# Nanobody design against a bacterial DUF4160 domain-containing protein

Our target is a bacterial DUF4160 domain-containing protein, with this sequence: MTRLHHNRNWKIEVFGREHGIPHFHLRWPDGRASIAIETLEVIIGNPPTIIIAEAREWAEINRERLWSAWHELNRR

Our starting binder is a nanobody, with this sequence: QVQLQESGGGLVQPGGSLRLSCAASGTSASIFYMGWYRQAPGKERELVASIGLFDRTNYAESVEGRFTISRDNVKNTLYLQMNSLKPEDTAMYYCRDFITLSWGQGTQVTVSS

Backbone model:
């Protein structure tokens, strides 16, 4: 697991040995979600509107970091 | 449901300026978390500029210092002021709403002598 970003309200993590399409995990105090790296669509979860919007902006700016972490942790 | 319509594109000489607009309409229309993207022929769509809460902005390295993103919450409209345009800026420009993932239809910018 690699924690790519965090602040007081939410954090972004990428896990190894995952199945399905490339995704990252978005966590906040009351829950979590899985978000597709390519499309930024919510796969699983129901993130609050402000949190998903902020996370999507971060993800667009940091696509290289997201893809690098995914490929590093999910080889094979 | 959000509908986005870009305008303001056109043909301009190198060194010129254009101002793009993105009008947002529909139920729950919000322009709090928005971005401008561009897509040149044969390339992937790329983020050019974004604006978030309290007008916090971010820019791609290739446009920083030349482009300015802004918004008018009364008109529900997002803007991209493009100065010092270069041939490399030629692309279809799109706005996007990060809350709904909606795209506009695009407006063409062509920078050519």

Numbering runs sequentially along each chain, rather than by an antibody scheme. The site is a target helix carrying T49, I50, A53, R56, I61 and three glutamates, E54, E57 and E60, beside a loop bearing L40 and E41. At the outset, the binder's Y33, S50 and Y37 hydrogen-bond to those three glutamates, respectively, while its CDR3 residues F98, I99 and L101 gather around target R56.

All the structures and binding effects we discuss are computed predictions, not laboratory measurements. Each design is made from, and compared with, the best so far, which we call the parent.

Design 1. We begin in CDR3 with I to N at position 99, which is predicted to bind far worse. In the parent, I99 rests against target T49 and hydrogen-bonds to R56 through its backbone. With asparagine, the binder cannot be placed reliably. That backbone bond remains chemically possible, so the loss of a nonpolar side chain is the likelier cause.

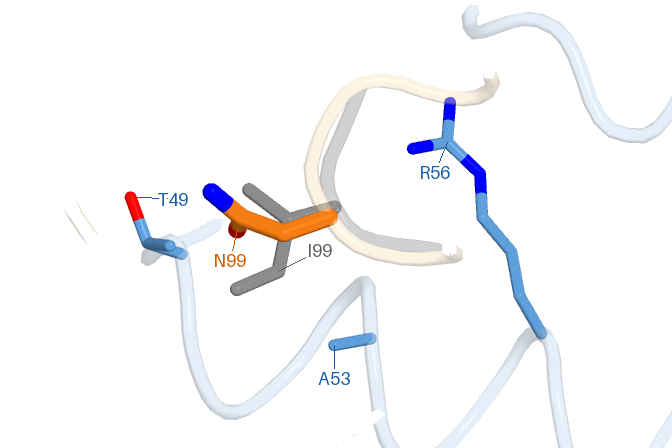
I to N at position 99 is overlaid on the parent's pose near target T49, A53 and R56, with the old side chain gray, the new one orange and the target blue. Here and below, any dashes link polar atoms that lie close in one sampled model; the text counts only contacts that most of the models share.

Design 2. L to P at position 101 is far inferior by the score. Leucine lies against target L40, E41 and R56, whereas the proline variant has no dependable pose. Proline has less reach and constrains the backbone, and either could matter.

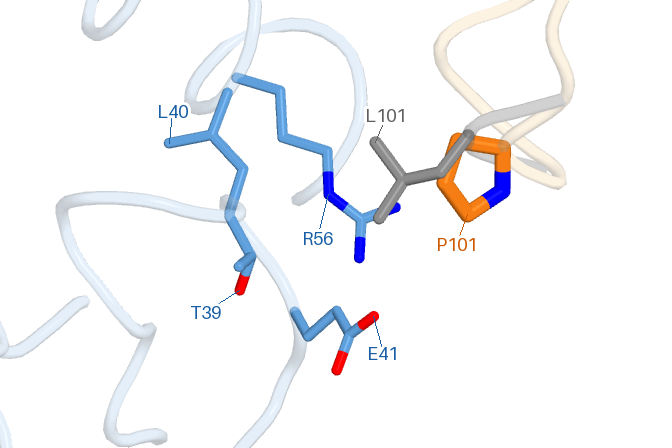
L to P at position 101 is overlaid on the parent's pose beside target L40, E41 and R56.

Design 3. In CDR2, L to P at position 53 is predicted to bind better, and this becomes the parent. Neither residue keeps a contact with the target, so the effect is presumably indirect, perhaps through loop shape. Binder Y33 moves its hydrogen bond from target E54 to E57 and leans against that residue. Binder F32 now meets target I50, while F98 loses touch with target E60.

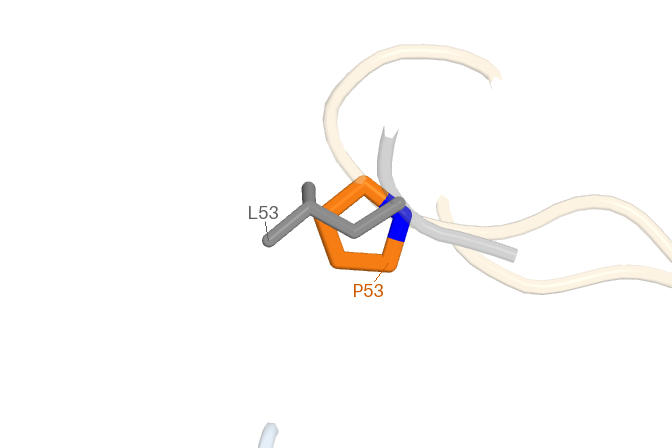
L to P at position 53 is shown with no target residue near enough to draw.

Design 4. With L to E at position 101, predicted binding is far worse, and no trustworthy pose emerges. A negative charge replaces the leucine that touches target L40, E41 and R56. We might expect it to pair with R56, but nonpolar L40 and acidic E41 probably make poor neighbors.

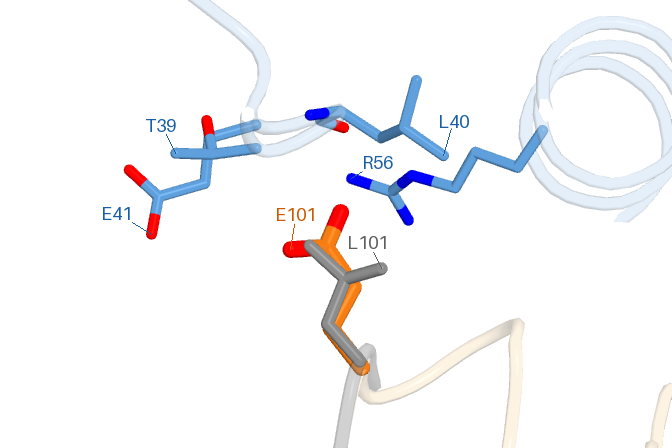
L to E at position 101 is overlaid on the parent's pose near target L40, E41 and R56.

Design 5. L to K at position 101 is far inferior by the score. Leucine's contacts again give way to an uncertain placement. Since both charges fare badly, this patch seems to prefer a largely nonpolar partner.

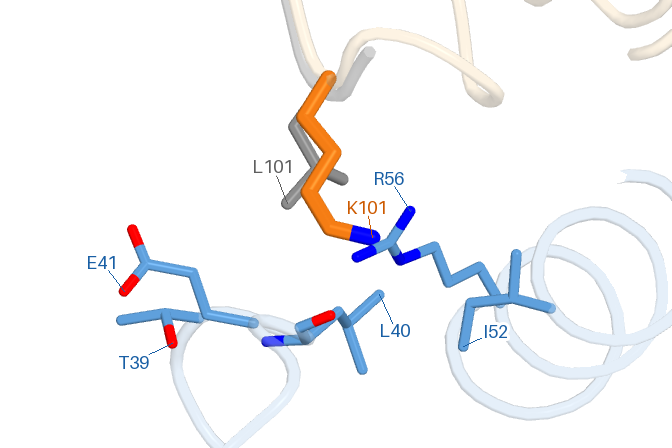
L to K at position 101 is overlaid on the parent's pose among target L40, E41, I52 and R56.

Design 6. Next is L to Y at position 101, predicted to bind far worse. Tyrosine offers an uncharged ring where leucine meets target L40, E41 and R56, yet the binder finds no convincing pose. The contacts do not tell us why.

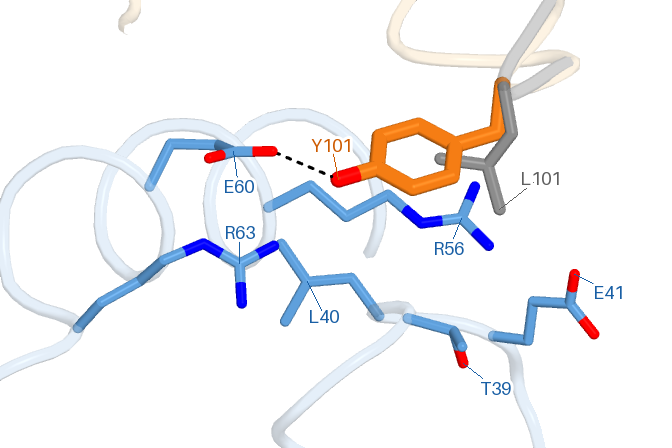
L to Y at position 101 appears with target L40, E41, R56, E60 and R63.

Design 7. Back in CDR2, N to S at position 58 is far inferior by the score. In the current parent, asparagine hydrogen-bonds to target E57 and lies against I61. Serine only grazes E57, which suggests it is too short for either job.

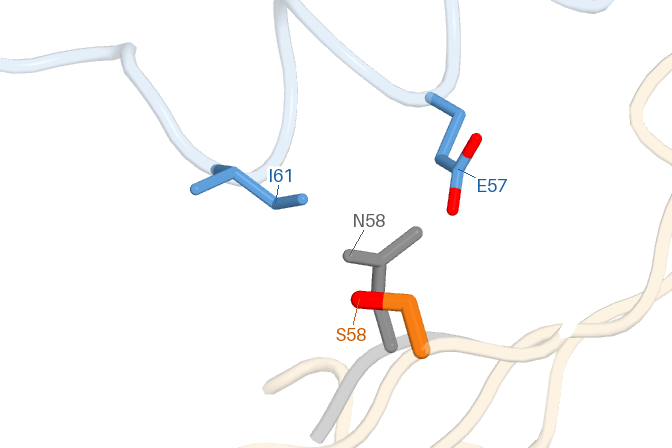
N to S at position 58 appears with target E57 and I61.

Design 8. S to L at position 50 gives far worse predicted binding. Leucine reaches target I61 but cannot make serine's hydrogen bond to E57. Binder Y33 and N58 also lose their bonds to E57, and F32 leaves target I50, although F98 regains target E60. The new packing apparently cannot pay for stripping a carboxylate of its partners.

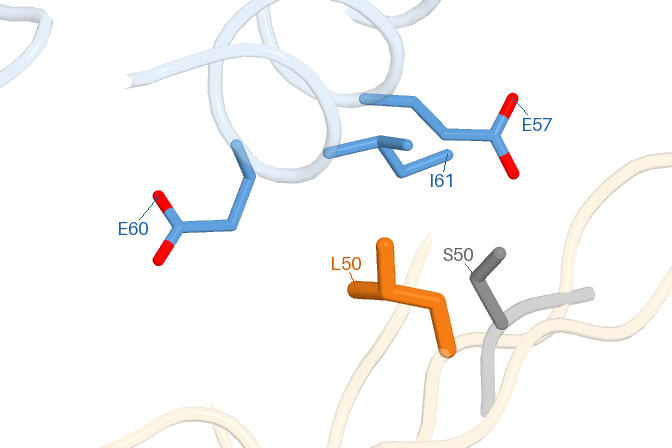
S to L at position 50 is shown beside target E57, E60 and I61.

Design 9. By the score, F to T at position 98 is far inferior. Phenylalanine spreads over target A53, R56 and E57, with a backbone hydrogen bond to R56. The threonine variant has no reliable pose, plausibly because so small a side chain leaves that stretch of helix uncovered.

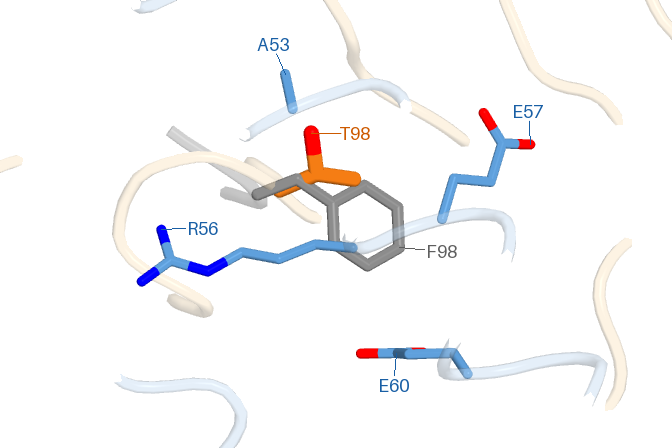
F to T at position 98 is shown with target A53, R56, E57 and E60.

Design 10. L to W at position 101 is predicted to bind far better, and we carry it forward alongside P53. Tryptophan keeps leucine's contacts with target L40, E41 and R56 and adds a hydrogen bond to the backbone of T39. Its indole combines a broad nonpolar face with an NH donor. Tyrosine also has a ring and a donor, so the exact geometry probably matters.

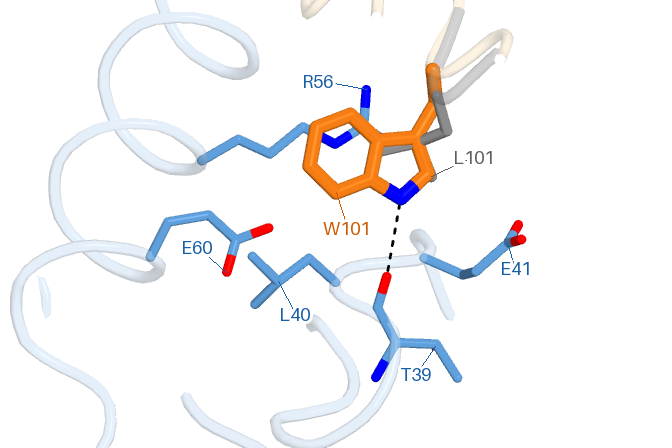
L to W at position 101 appears with target T39, L40, E41 and R56.

Design 11. Two replacements, S to D at position 50 and F to W at position 98, are together far inferior by the score. Both original residues touch target E57, but now the binder sits differently. D50 forms a salt bridge with target R63, while W98 lies against target R63, E64 and W67 and makes a backbone hydrogen bond to H71. Repulsion from E57 or the larger ring could drive the move, and we cannot separate them.

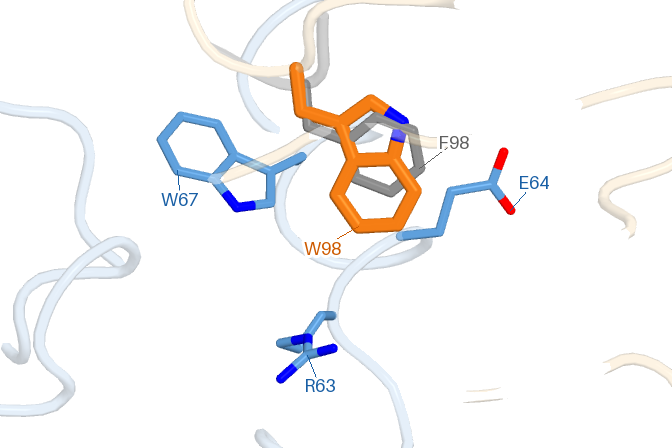
F to W at position 98 is shown near target R63, E64 and W67, with the parent overlaid on the new pose.

Design 12. Combining F to L at position 32 with G to Q at position 52 is superior by the score, and both pass into the parent. L32 gives up phenylalanine's contact with target I50, while Q52 adds a hydrogen bond to E57 where glycine has no lasting contact. Elsewhere, binder R96 gains a salt bridge with target E60, F98 settles against R56, and S50 loses its packing against E57 but keeps its hydrogen bond. The extra donor is an appealing explanation, but neither replacement is tested alone.

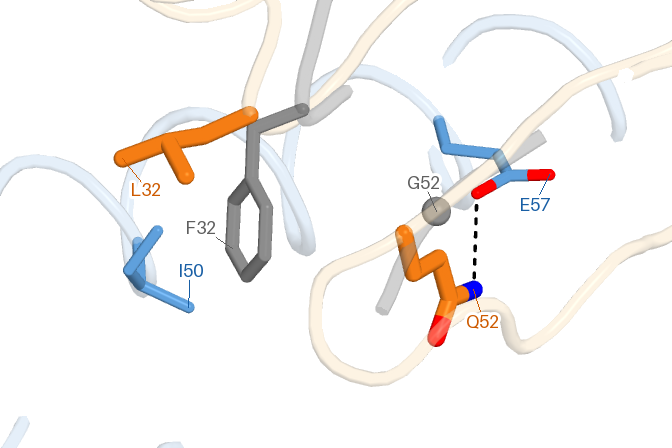
F to L at position 32 and G to Q at position 52 appear with target I50 and E57.

Design 13. In CDR1, Y to K at position 33 is predicted to bind far worse. Tyrosine covers target A53, E54 and E57 and hydrogen-bonds to E57. Lysine instead touches I50 and A53 and forms a salt bridge with E54, while the bridge from binder R96 to target E60 disappears. Even on this acidic surface, a positive charge seems a poor substitute for the ring and hydroxyl.

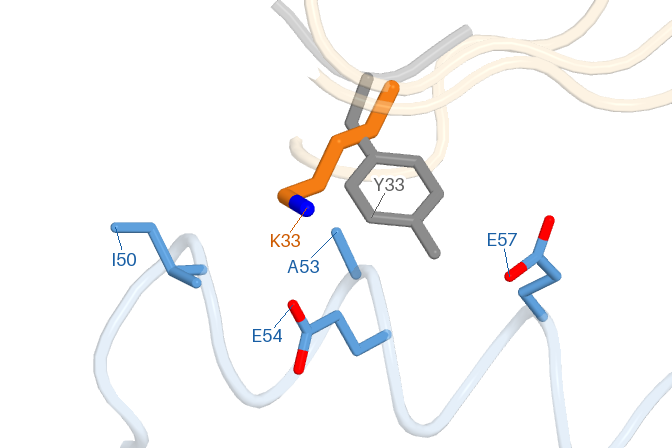
Y to K at position 33 is shown with target I50, A53, E54 and E57.

Design 14. Y to M at position 33 comes out far inferior by the score, with no well-defined pose. Methionine is nonpolar but has neither tyrosine's flat ring nor its donor for target E57, again suggesting that one or both matter.

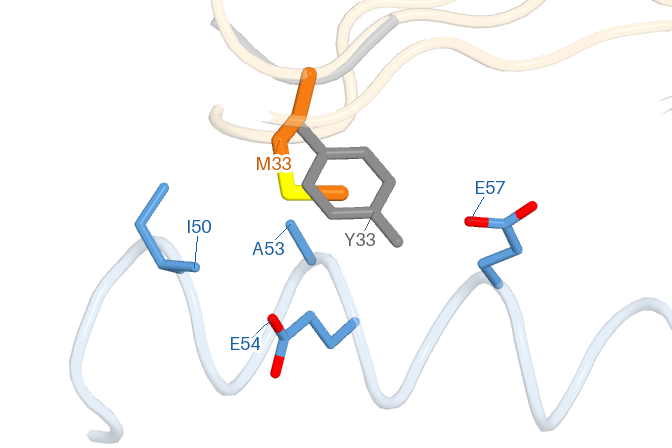
Y to M at position 33 is overlaid on the parent's pose near target A53, E54 and E57.

Design 15. For N to V at position 58, the prediction is far worse binding. Asparagine's hydrogen bond to target E57 gives way to a glancing contact. Taken with the serine result, this suggests the position needs both a donor and enough reach.

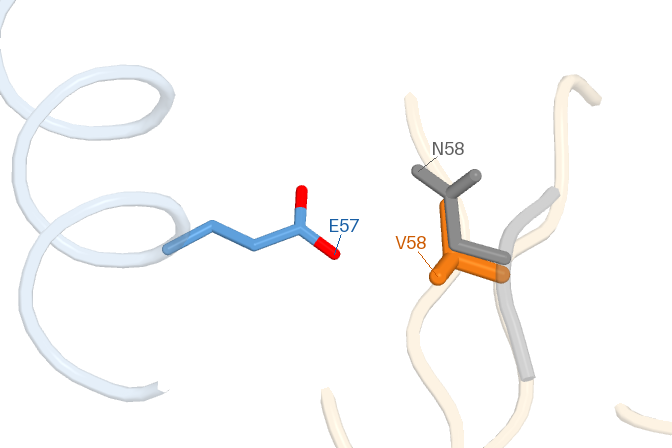
N to V at position 58 appears beside target E57.

Design 16. F to M at position 98 is far inferior by the score. Of phenylalanine's partners, target A53, R56 and E57, methionine keeps only E57. Binder Q52, I99 and W101 also lose their hydrogen bonds, despite new packing by L47 and I99. The ring may therefore help hold the wider interface in register.

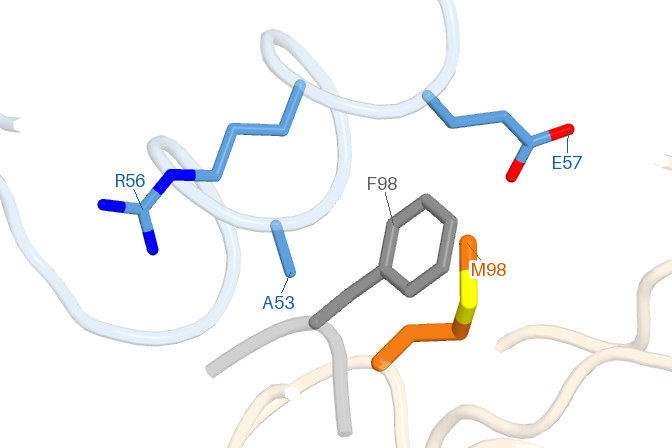
F to M at position 98 is shown with target A53, R56 and E57.

Design 17. W to L at position 101 restores the starting residue and is predicted to bind far worse. Leucine still meets target L40, E41 and R56, and binder L47 picks up target I61, but the bond to the T39 backbone is gone. This supports that bond as part of tryptophan's advantage.

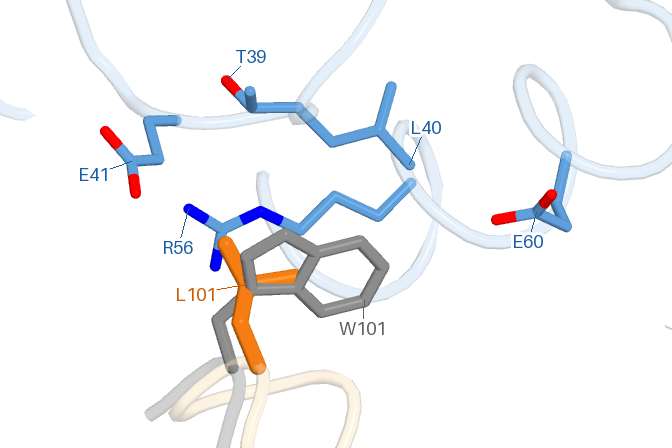
W to L at position 101 appears with target T39, L40, E41 and R56.

The best overall is design 12, which carries L32, Q52, P53 and W101. It has a confidently modelled interface and is predicted to bind far better than the start.

Here is its sequence: QVQLQESGGGLVQPGGSLRLSCAASGTSASILYMGWYRQAPGKERELVASIQPFDRTNYAESVEGRFTISRDNVKNTLYLQMNSLKPEDTAMYYCRDFITWSWGQGTQVTVSS

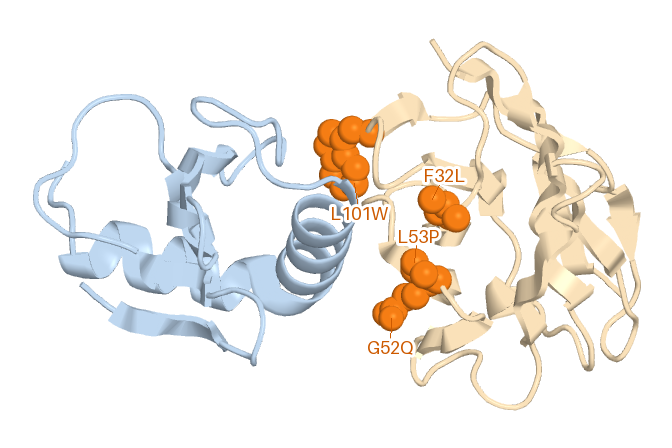
The whole final complex shows the target in pale blue and the binder in pale orange, with side chains that differ from the start as orange spheres.

So what does this target want? The predictions favor surrounding target E57 with neutral hydrogen-bond donors, here the binder's Y33, S50, Q52 and N58, while Y37 and R96 engage target E60. In CDR3, they favor phenylalanine at 98 across the helix and isoleucine at 99 against target T49, both with backbone bonds to R56, and tryptophan at 101 reaching the backbone of target T39. Proline at binder position 53 appears to help indirectly.

The predictions argue against removing or shortening the donors around E57, giving up the rings at 33 and 98, putting polar asparagine at 99, or placing a charge, proline or tyrosine at 101. They favor a binder that pairs well-placed donors with closely fitting nonpolar side chains.